Engineer: The target is an Oscillatoriales response regulator with a CheY-like receiver domain and a winged-helix DNA-binding domain, possibly shown only in part: MNLVAKRKKILVVEDNLAYIHILKFAFEHSNWWAEAEIETVNDGKEAIDYLSRNQGNSGNHQGSDQLPHLILSDINMPHLSGLELLAWIRQTDHLKDLPFILMSSYIQPIELEIIQSLKANYYFIKPLTIPELLNNLNQTIKQLQLKEATVLEKL

The starting nanobody, numbered sequentially along its chain, is: QVQLQESGGGLVQSGGSLRLSCAASRNPFIALLMGWYRQAPGNQRELVASIRINGDTNYVDSVKGRFTISRDIAENTVYLQMNSLNPEDTAVYYCKGLGLFRGRYSDYWGKGTQVTVSS

This is the structural model for those sequences.
């Protein structure tokens, strides 16, 4: 019997290229995140375009359009903020339960009200150190009760 | 632009009930505060009821116990259940929304719906 490794897919929504590099470094030093398939887009509009393309369909094609298993998004981005992206996801029937995590350098009281009302699964302040970032990434896994990022499946 | 669209107005007998609905036209729109205002002929527009995104409600005294405001965040819709109506409730009812759209916080108004309560 032959098994194939299948990785969890994570969508990262972040407009700051320097912070994307920091995140990738942190991912490589986390057991779960290092084994996940990470895709990045640079704002909320690109995230909507990415998620909308998963509606594609070609006959004979097996399971090719896979939604991400979770989204990790910054709040402050050009064109469409992380809060507006979250709102769009919660208002879109086939996406409304998608795990959604927010990060930001600062969260205003009104933003926290929105985060809670739209039922973000977790949020954290972008920490100044890599060890704190790793702690938040691991807490994300714990909060979502996620299992292994790679699962063996039969062909 | 966000547009608010009211529905559910009409003519009803005293003691009756109506349910007003107001839906926002654009997605995503994050409505932080939605509310109902009313204006009878010759009067100023007055707040009737409001509801925050966190579920907190506010009512003018004259409608407490008779009217209930609620919302569906996913559908961007607010409702006003109006029970035990009397002729003094006759007015044009306007929906108002304060919210975030394309990075800006703004107020939006509906065009209004007529409610007429006959004796």
């Amino acid at each position: 019997m032959n098994l194939v490794a299948k990785r969890k897919k994570i969508l990262v929504v972040e407009d700051n290229l320097a912070y994307i590099h920091i995140l990738k470094f942190a991912f490589e030093h986390s057991n779960w995140w290092a084994e996940a398939e990470i895709e990045t887009v640079n704002d909320g509009k690109e995230a909507i375009d990415y998620l909308s393309r998963n509606q594609g369909n070609s006959g004979n094609h097996q399971g090719s359009d896979q939604l991400p298993h979770l989204i990790l998004s910054d709040i402050n981005m050009p064109h469409l903020s992380g809060l507006e992206l979250l709102a769009w996801i919660r208002q879109t029937d086939h996406l409304k339960d998608l795990p959604f995590i927010l990060m930001s350098s600062y969260i205003q009281p009104i933003e926290l009200e929105i985060i809670q009302s739209l039922k973000a699964n977790y949020y954290f302040i972008k920490p100044l150190t890599i060890p704190e970032l790793l702690n938040n990434l691991n807490q994300t896994i714990k909060q979502l009760q996620l299992k292994e990022a790679t699962v063996l499946e039969k062909l | 632009q966000v547009q608010l669209q009211e529905s559910g107005g009409g003519l009803v007998q005293s003691g009756g009930s109506l349910r007003l609905s107001c839906a926002a036209s654009r997605n995503p729109f994050i409505a932080l505060l939605m509310g109902w205002y009313r204006q009878a002929p010759g009067n100023q527009r007055e707040l009737v009821a409001s509801i925050r995104i966190n579920g907190d409600t506010n009512y003018v005294d004259s409608v407490k116990g008779r009217f209930t405001i609620s919302r569906d965040i996913a559908e961007n819709t607010v409702y006003l259940q109006m029970n035990s109506l009397n002729p003094e409730d006759t007015a044009v009812y306007y929906c108002k929304g304060l919210g975030l759209f394309r990075g800006r916080y703004s107020d939006y108004w509906g065009k209004g719906t007529q409610v007429t309560v006959s004796s």

Analyst: All structures and binding changes here are computed predictions, not laboratory measurements.

Engineer: Would R52N leave the nanobody binding any differently from the starting design?

Analyst: Yes, much more weakly, by prediction. R52 in CDR2 forms a salt bridge with E113 on a target helix. Asparagine is shorter and uncharged, so it probably cannot replace that pairing, though the variant has no reliable pose to inspect. The starting design remains the baseline.

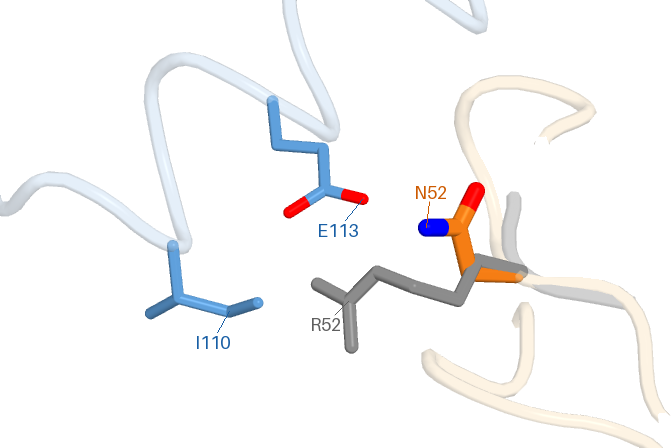
R52N laid onto the earlier design's pose near target I110 and E113, with the old side chain gray, the new one orange and target residues blue. Only one of the repeated predictions is pictured each time, with dashes for its possible hydrogen bonds; the text goes by what most predictions agree on, which may be fewer bonds.

Engineer: Might M34V be expected to bind more poorly?

Analyst: No, it should bind better, and it becomes the baseline. Neither side chain at this CDR1 position makes steady contact with the target. Elsewhere, binder I53 gains packing against target I114, and the binder's framework N76 against target Q91. The smaller valine may act indirectly, by changing how the loops settle.

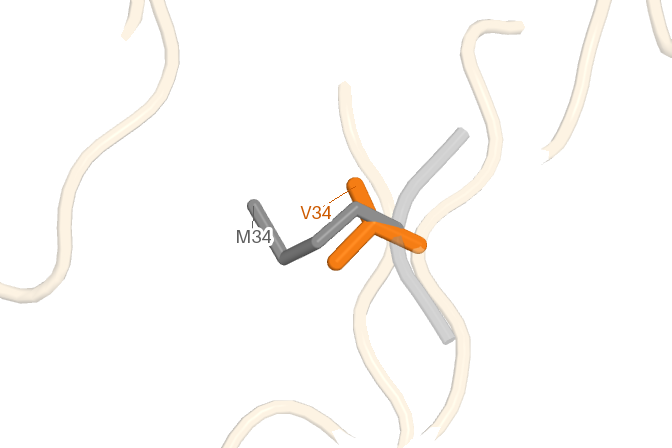
M34V, with no target residue close enough to draw.

Engineer: Does F101H improve recognition of the target?

Analyst: No, predicted recognition worsens sharply. F101 in CDR3 only grazes target E84, and so does the more polar histidine. The contacts do not explain the loss, and F101 stays.

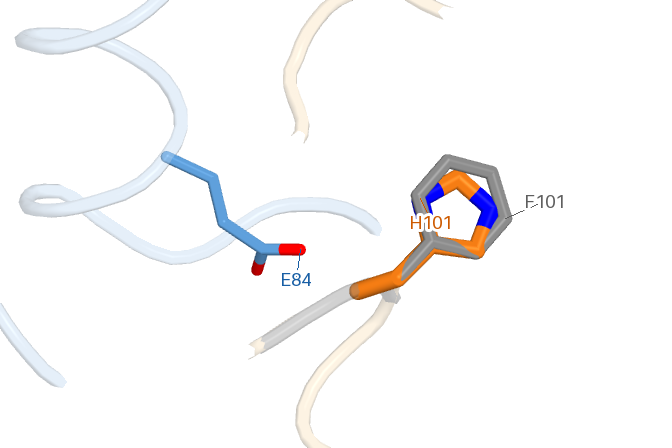
F101H beside target E84.

Engineer: Tighter or looser binding after F101L?

Analyst: Much looser, in the model, with no dependable pose. Leucine keeps the position hydrophobic but removes the aromatic ring. Since F101 hardly meets target E84, its ring may instead support the shape of CDR3. The baseline stands.

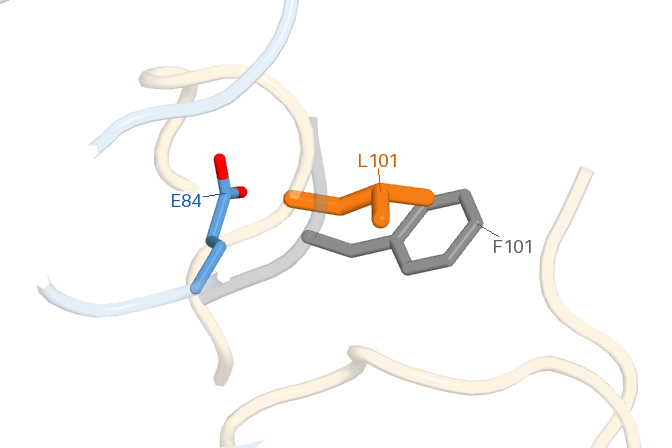
F101L near target E84.

Engineer: With P28Y/R52F/F101Y, would you call the result a stronger or weaker binder?

Analyst: Weaker, as predicted, so none is kept. In CDR1, P28 rests against target L80, E84 and W88; tyrosine retains these and adds I48. Binder N27 also gains packing on target W88 and a backbone hydrogen bond to Q91. However, F52 exchanges the salt bridge for packing against target I110 and E113, while Y101 still only brushes E84. The lost charge pair is a plausible cost, but this round cannot separate the substitutions.

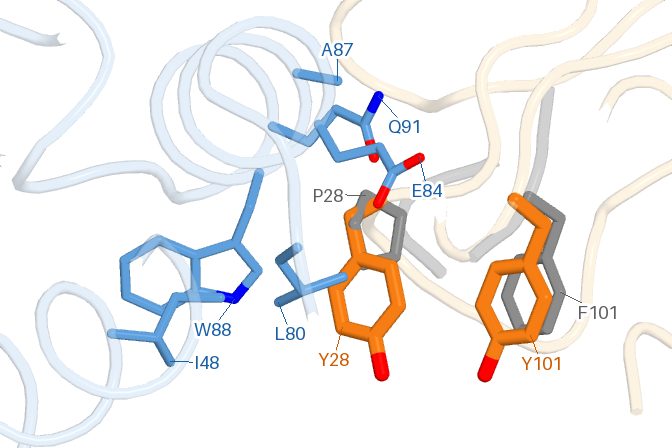
P28Y and F101Y with target I48, L80, E84, A87, W88 and Q91.

Engineer: I need a binder at least as good as the baseline. Does I30V clear that bar?

Analyst: Yes, it is predicted to surpass it, and is carried forward. I30 in CDR1 lies against target L83, E84, A87 and I114, all helical residues. Valine, one carbon smaller, keeps only E84 and I114. Shedding contacts does not itself explain a gain, but a compact side chain may let the surrounding loops sit more comfortably.

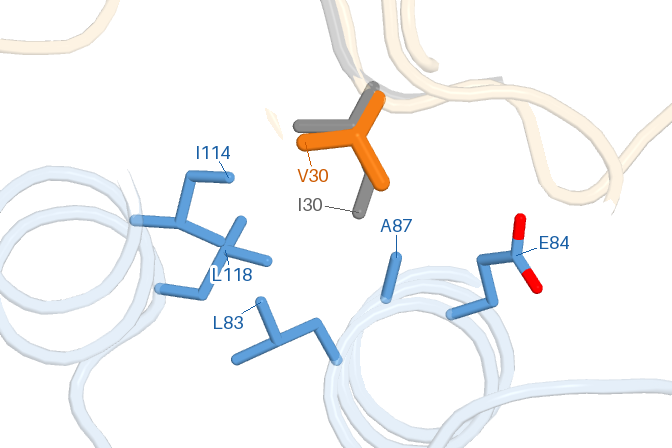
I30V among target L83, E84, A87, I114 and L118.

Engineer: Would L100Y change how the nanobody binds?

Analyst: Yes, modelled binding is far weaker. L100 in CDR3 packs against target L83 and E84, whereas tyrosine lies against I110, E111 and I114. Binder N54 gains contact with target E113, but binder Y105 loses I114. The larger ring may not fit leucine's place and may displace Y105. Leucine stays.

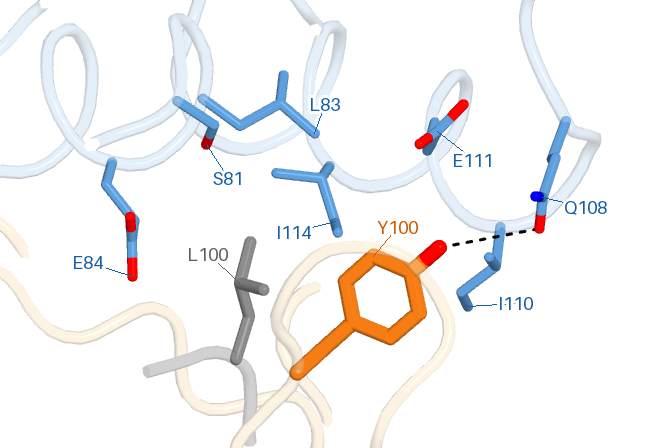
L100Y with target S81, L83, E84, Q108, I110, E111 and I114.

Engineer: Should I expect poorer binding from I53V/N54F/F101W?

Analyst: Yes, much poorer binding is expected, and no trustworthy pose emerges. In the baseline, I53 in CDR2 lies along target E113, I114, S117 and L118, while N54 skims E113 and S117, and F101 skims E84. Shortening I53 could sacrifice packing, and either new ring could crowd its loop. No single substitution can be blamed, and all are dropped.

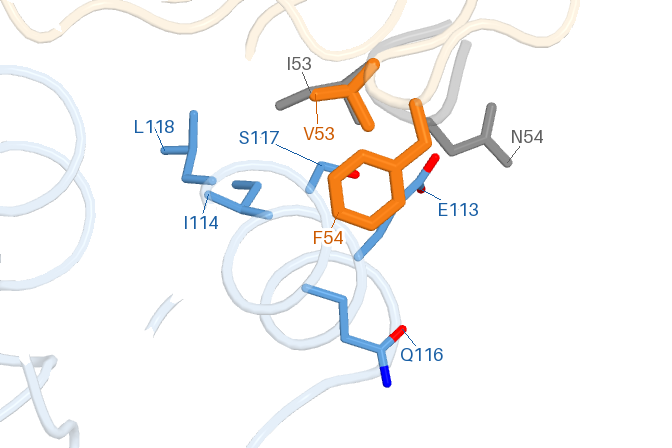
I53V and N54F laid onto the earlier design's pose, near target E113, I114, Q116, S117 and L118.

Engineer: Does V30F give better recognition?

Analyst: No, computed recognition is far worse, and the binder cannot be placed with confidence. V30 touches target E84 and I114. Valine outperforms both isoleucine and phenylalanine here, which suggests little room between those helices. V30 is retained.

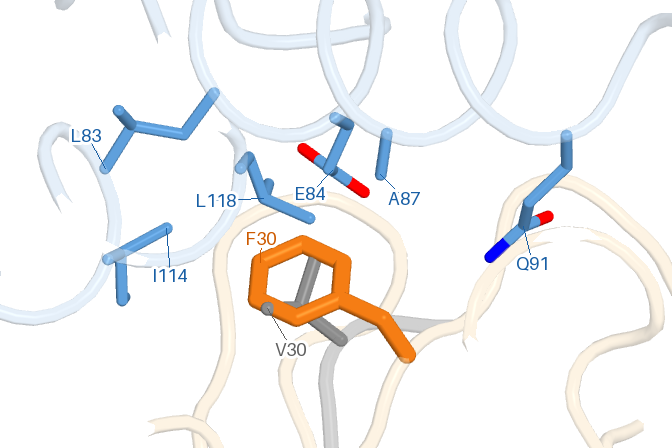
V30F among target L83, E84, A87, Q91, I114 and L118.

Engineer: Is binding tighter or looser with P28R?

Analyst: Much looser, the prediction says. Arginine keeps target L80 and W88 and reaches I48, but loses E84 despite their opposite charges. Binder Y105 also leaves target I114. Proline's rigid ring may hold CDR1 in a shape suited to this largely hydrophobic patch, so the baseline is unchanged.

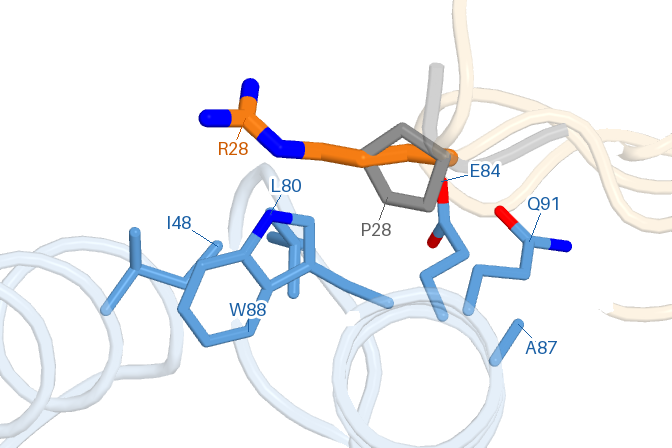
P28R with target I48, L80, E84, A87, W88 and Q91.

Engineer: If F101L is made now, with V30 in place, is the binder stronger or weaker?

Analyst: Far weaker again, by prediction, and it is set aside. This time there is a pose: leucine grazes target E84 just as phenylalanine does, but binder Y105 loses its packing on target I114. That fits an indirect role for F101 in arranging CDR3.

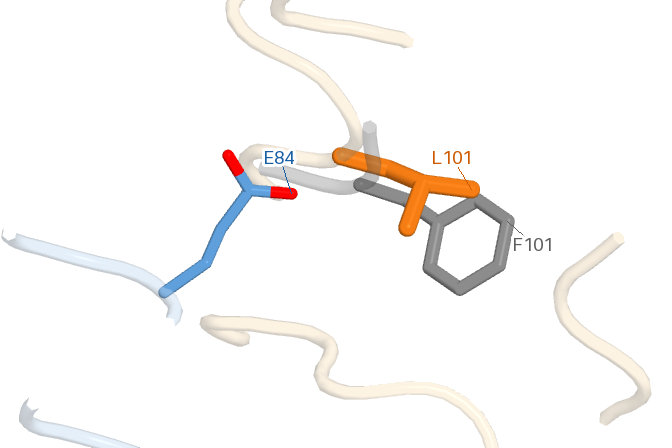
F101L on the V30 baseline, beside target E84.

Engineer: Does P28M at least match the baseline?

Analyst: No, it is expected to fall well short. Methionine retains target L80 and W88 but loses E84. Binder N27 gains a backbone hydrogen bond to target Q91, while Y105 loses target I114. An uncharged replacement also fares badly, so proline's shape probably matters more than hydrophobicity alone. P28 remains.

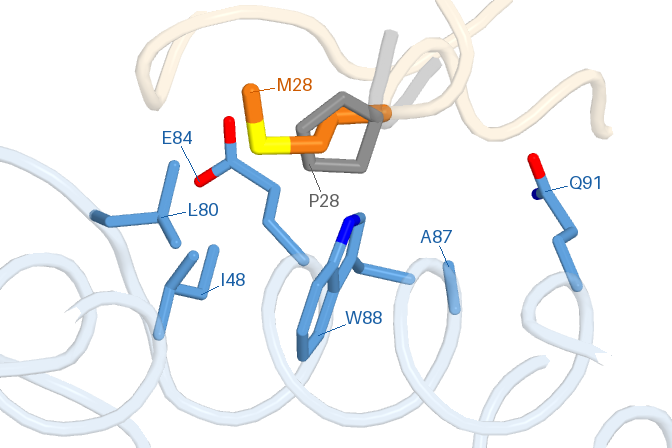
P28M with target I48, L80, E84, A87, W88 and Q91.

Engineer: Would L32V/G103R/S106N make any difference to binding?

Analyst: Yes, binding is predicted to be stronger, and all three join the baseline. V32 in CDR1 keeps leucine's packing against target I110 and I114, and position 106 in CDR3 has no steady contact before or after. G103, also in CDR3, offers only a backbone hydrogen bond to target E84. Arginine preserves it and extends along a target loop, packing against M77, P78, H79, L80 and S81 and hydrogen bonding to the target's N76 and M77 backbone. That is the most visible change, but the gain belongs to the set.

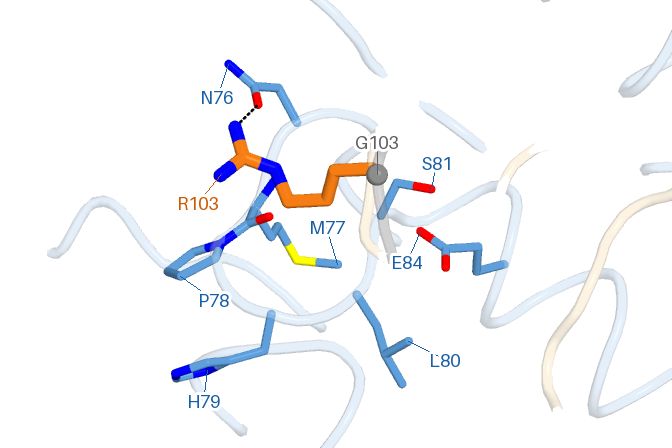
G103R with target N76, M77, P78, H79, L80, S81 and E84.

Engineer: Might R103W bind more poorly?

Analyst: Yes, poorer binding is expected. Tryptophan keeps the backbone hydrogen bond to target E84 but loses all of arginine's contacts with the loop. A long, flexible hydrogen-bond donor seems to suit that surface better than a rigid ring, so R103 stays.

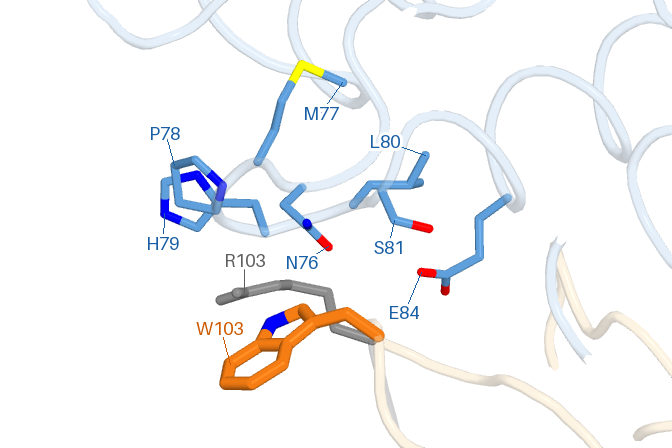
R103W with target N76, M77, P78, H79, L80, S81 and E84.

Engineer: Does F101A improve recognition?

Analyst: No, predicted recognition drops steeply. Alanine, like phenylalanine, scarcely touches target E84, yet other contacts shift. Binder R102 gains packing on target H79, and R103 a salt bridge with target E111. Meanwhile binder I53 loses target L118, L100 loses target L83, and N54 loses its backbone hydrogen bond to target S117. Removing the ring apparently disturbs the wider interface, and F101 is kept.

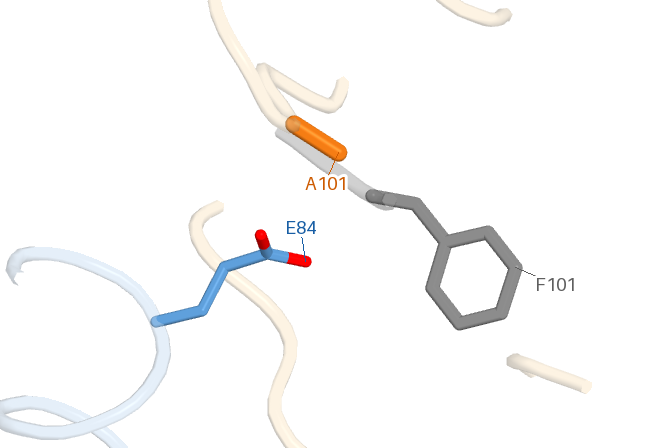
F101A beside target E84.

Engineer: Tighter or looser after R52Y?

Analyst: Much looser, as modelled, so it is not adopted. Tyrosine packs against target E113 but cannot form arginine's salt bridge. Binder I53 also loses target L118, and N54 its backbone hydrogen bond to target S117. The charge pair probably anchors CDR2 along this helix.

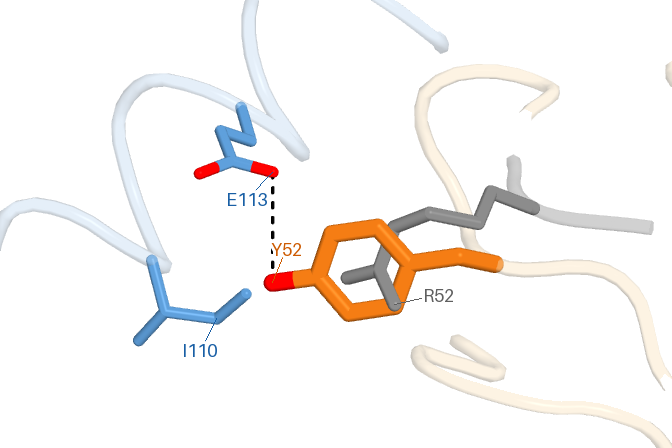
R52Y near target I110 and E113.

Engineer: Which design comes out best overall?

Analyst: The one carrying I30V/L32V/M34V/G103R/S106N. It is predicted to bind far better than the start, with a confidently modelled interface. Its sequence is: QVQLQESGGGLVQSGGSLRLSCAASRNPFVAVLVGWYRQAPGNQRELVASIRINGDTNYVDSVKGRFTISRDIAENTVYLQMNSLNPEDTAVYYCKGLGLFRRRYNDYWGKGTQVTVSS

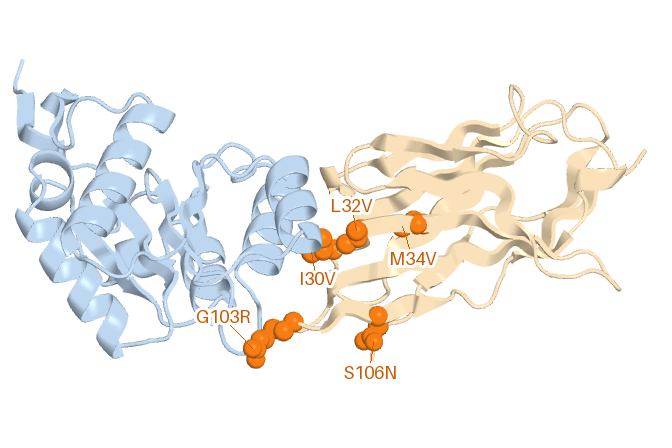
The final complex, with the target pale blue, the binder pale orange and side chains that differ from the start as orange spheres.

Engineer: What does this target want from a binder?

Analyst: The predictions favor compact hydrophobic side chains against its helices, flanked by arginines. In CDR1, that means P28 against target L80, E84 and W88, V30 against E84 and I114, and V32 against I110 and I114, with valine at 34 away from the interface. In CDR2, they favor positively charged R52 paired with target E113, while I53 packs along that helix and N54 makes a backbone hydrogen bond to target S117.

In CDR3, the favored arrangement has L100 against target L83 and E84, Y105 against I110 and I114, backbone hydrogen bonds from R102 and R103 to target E84, and R103 stretched along the target loop from N76 to S81. F101 is worth keeping despite its minimal contact. The predictions argue against replacing P28, removing the charge at 52, or putting aromatic rings at 30, 100 or 103.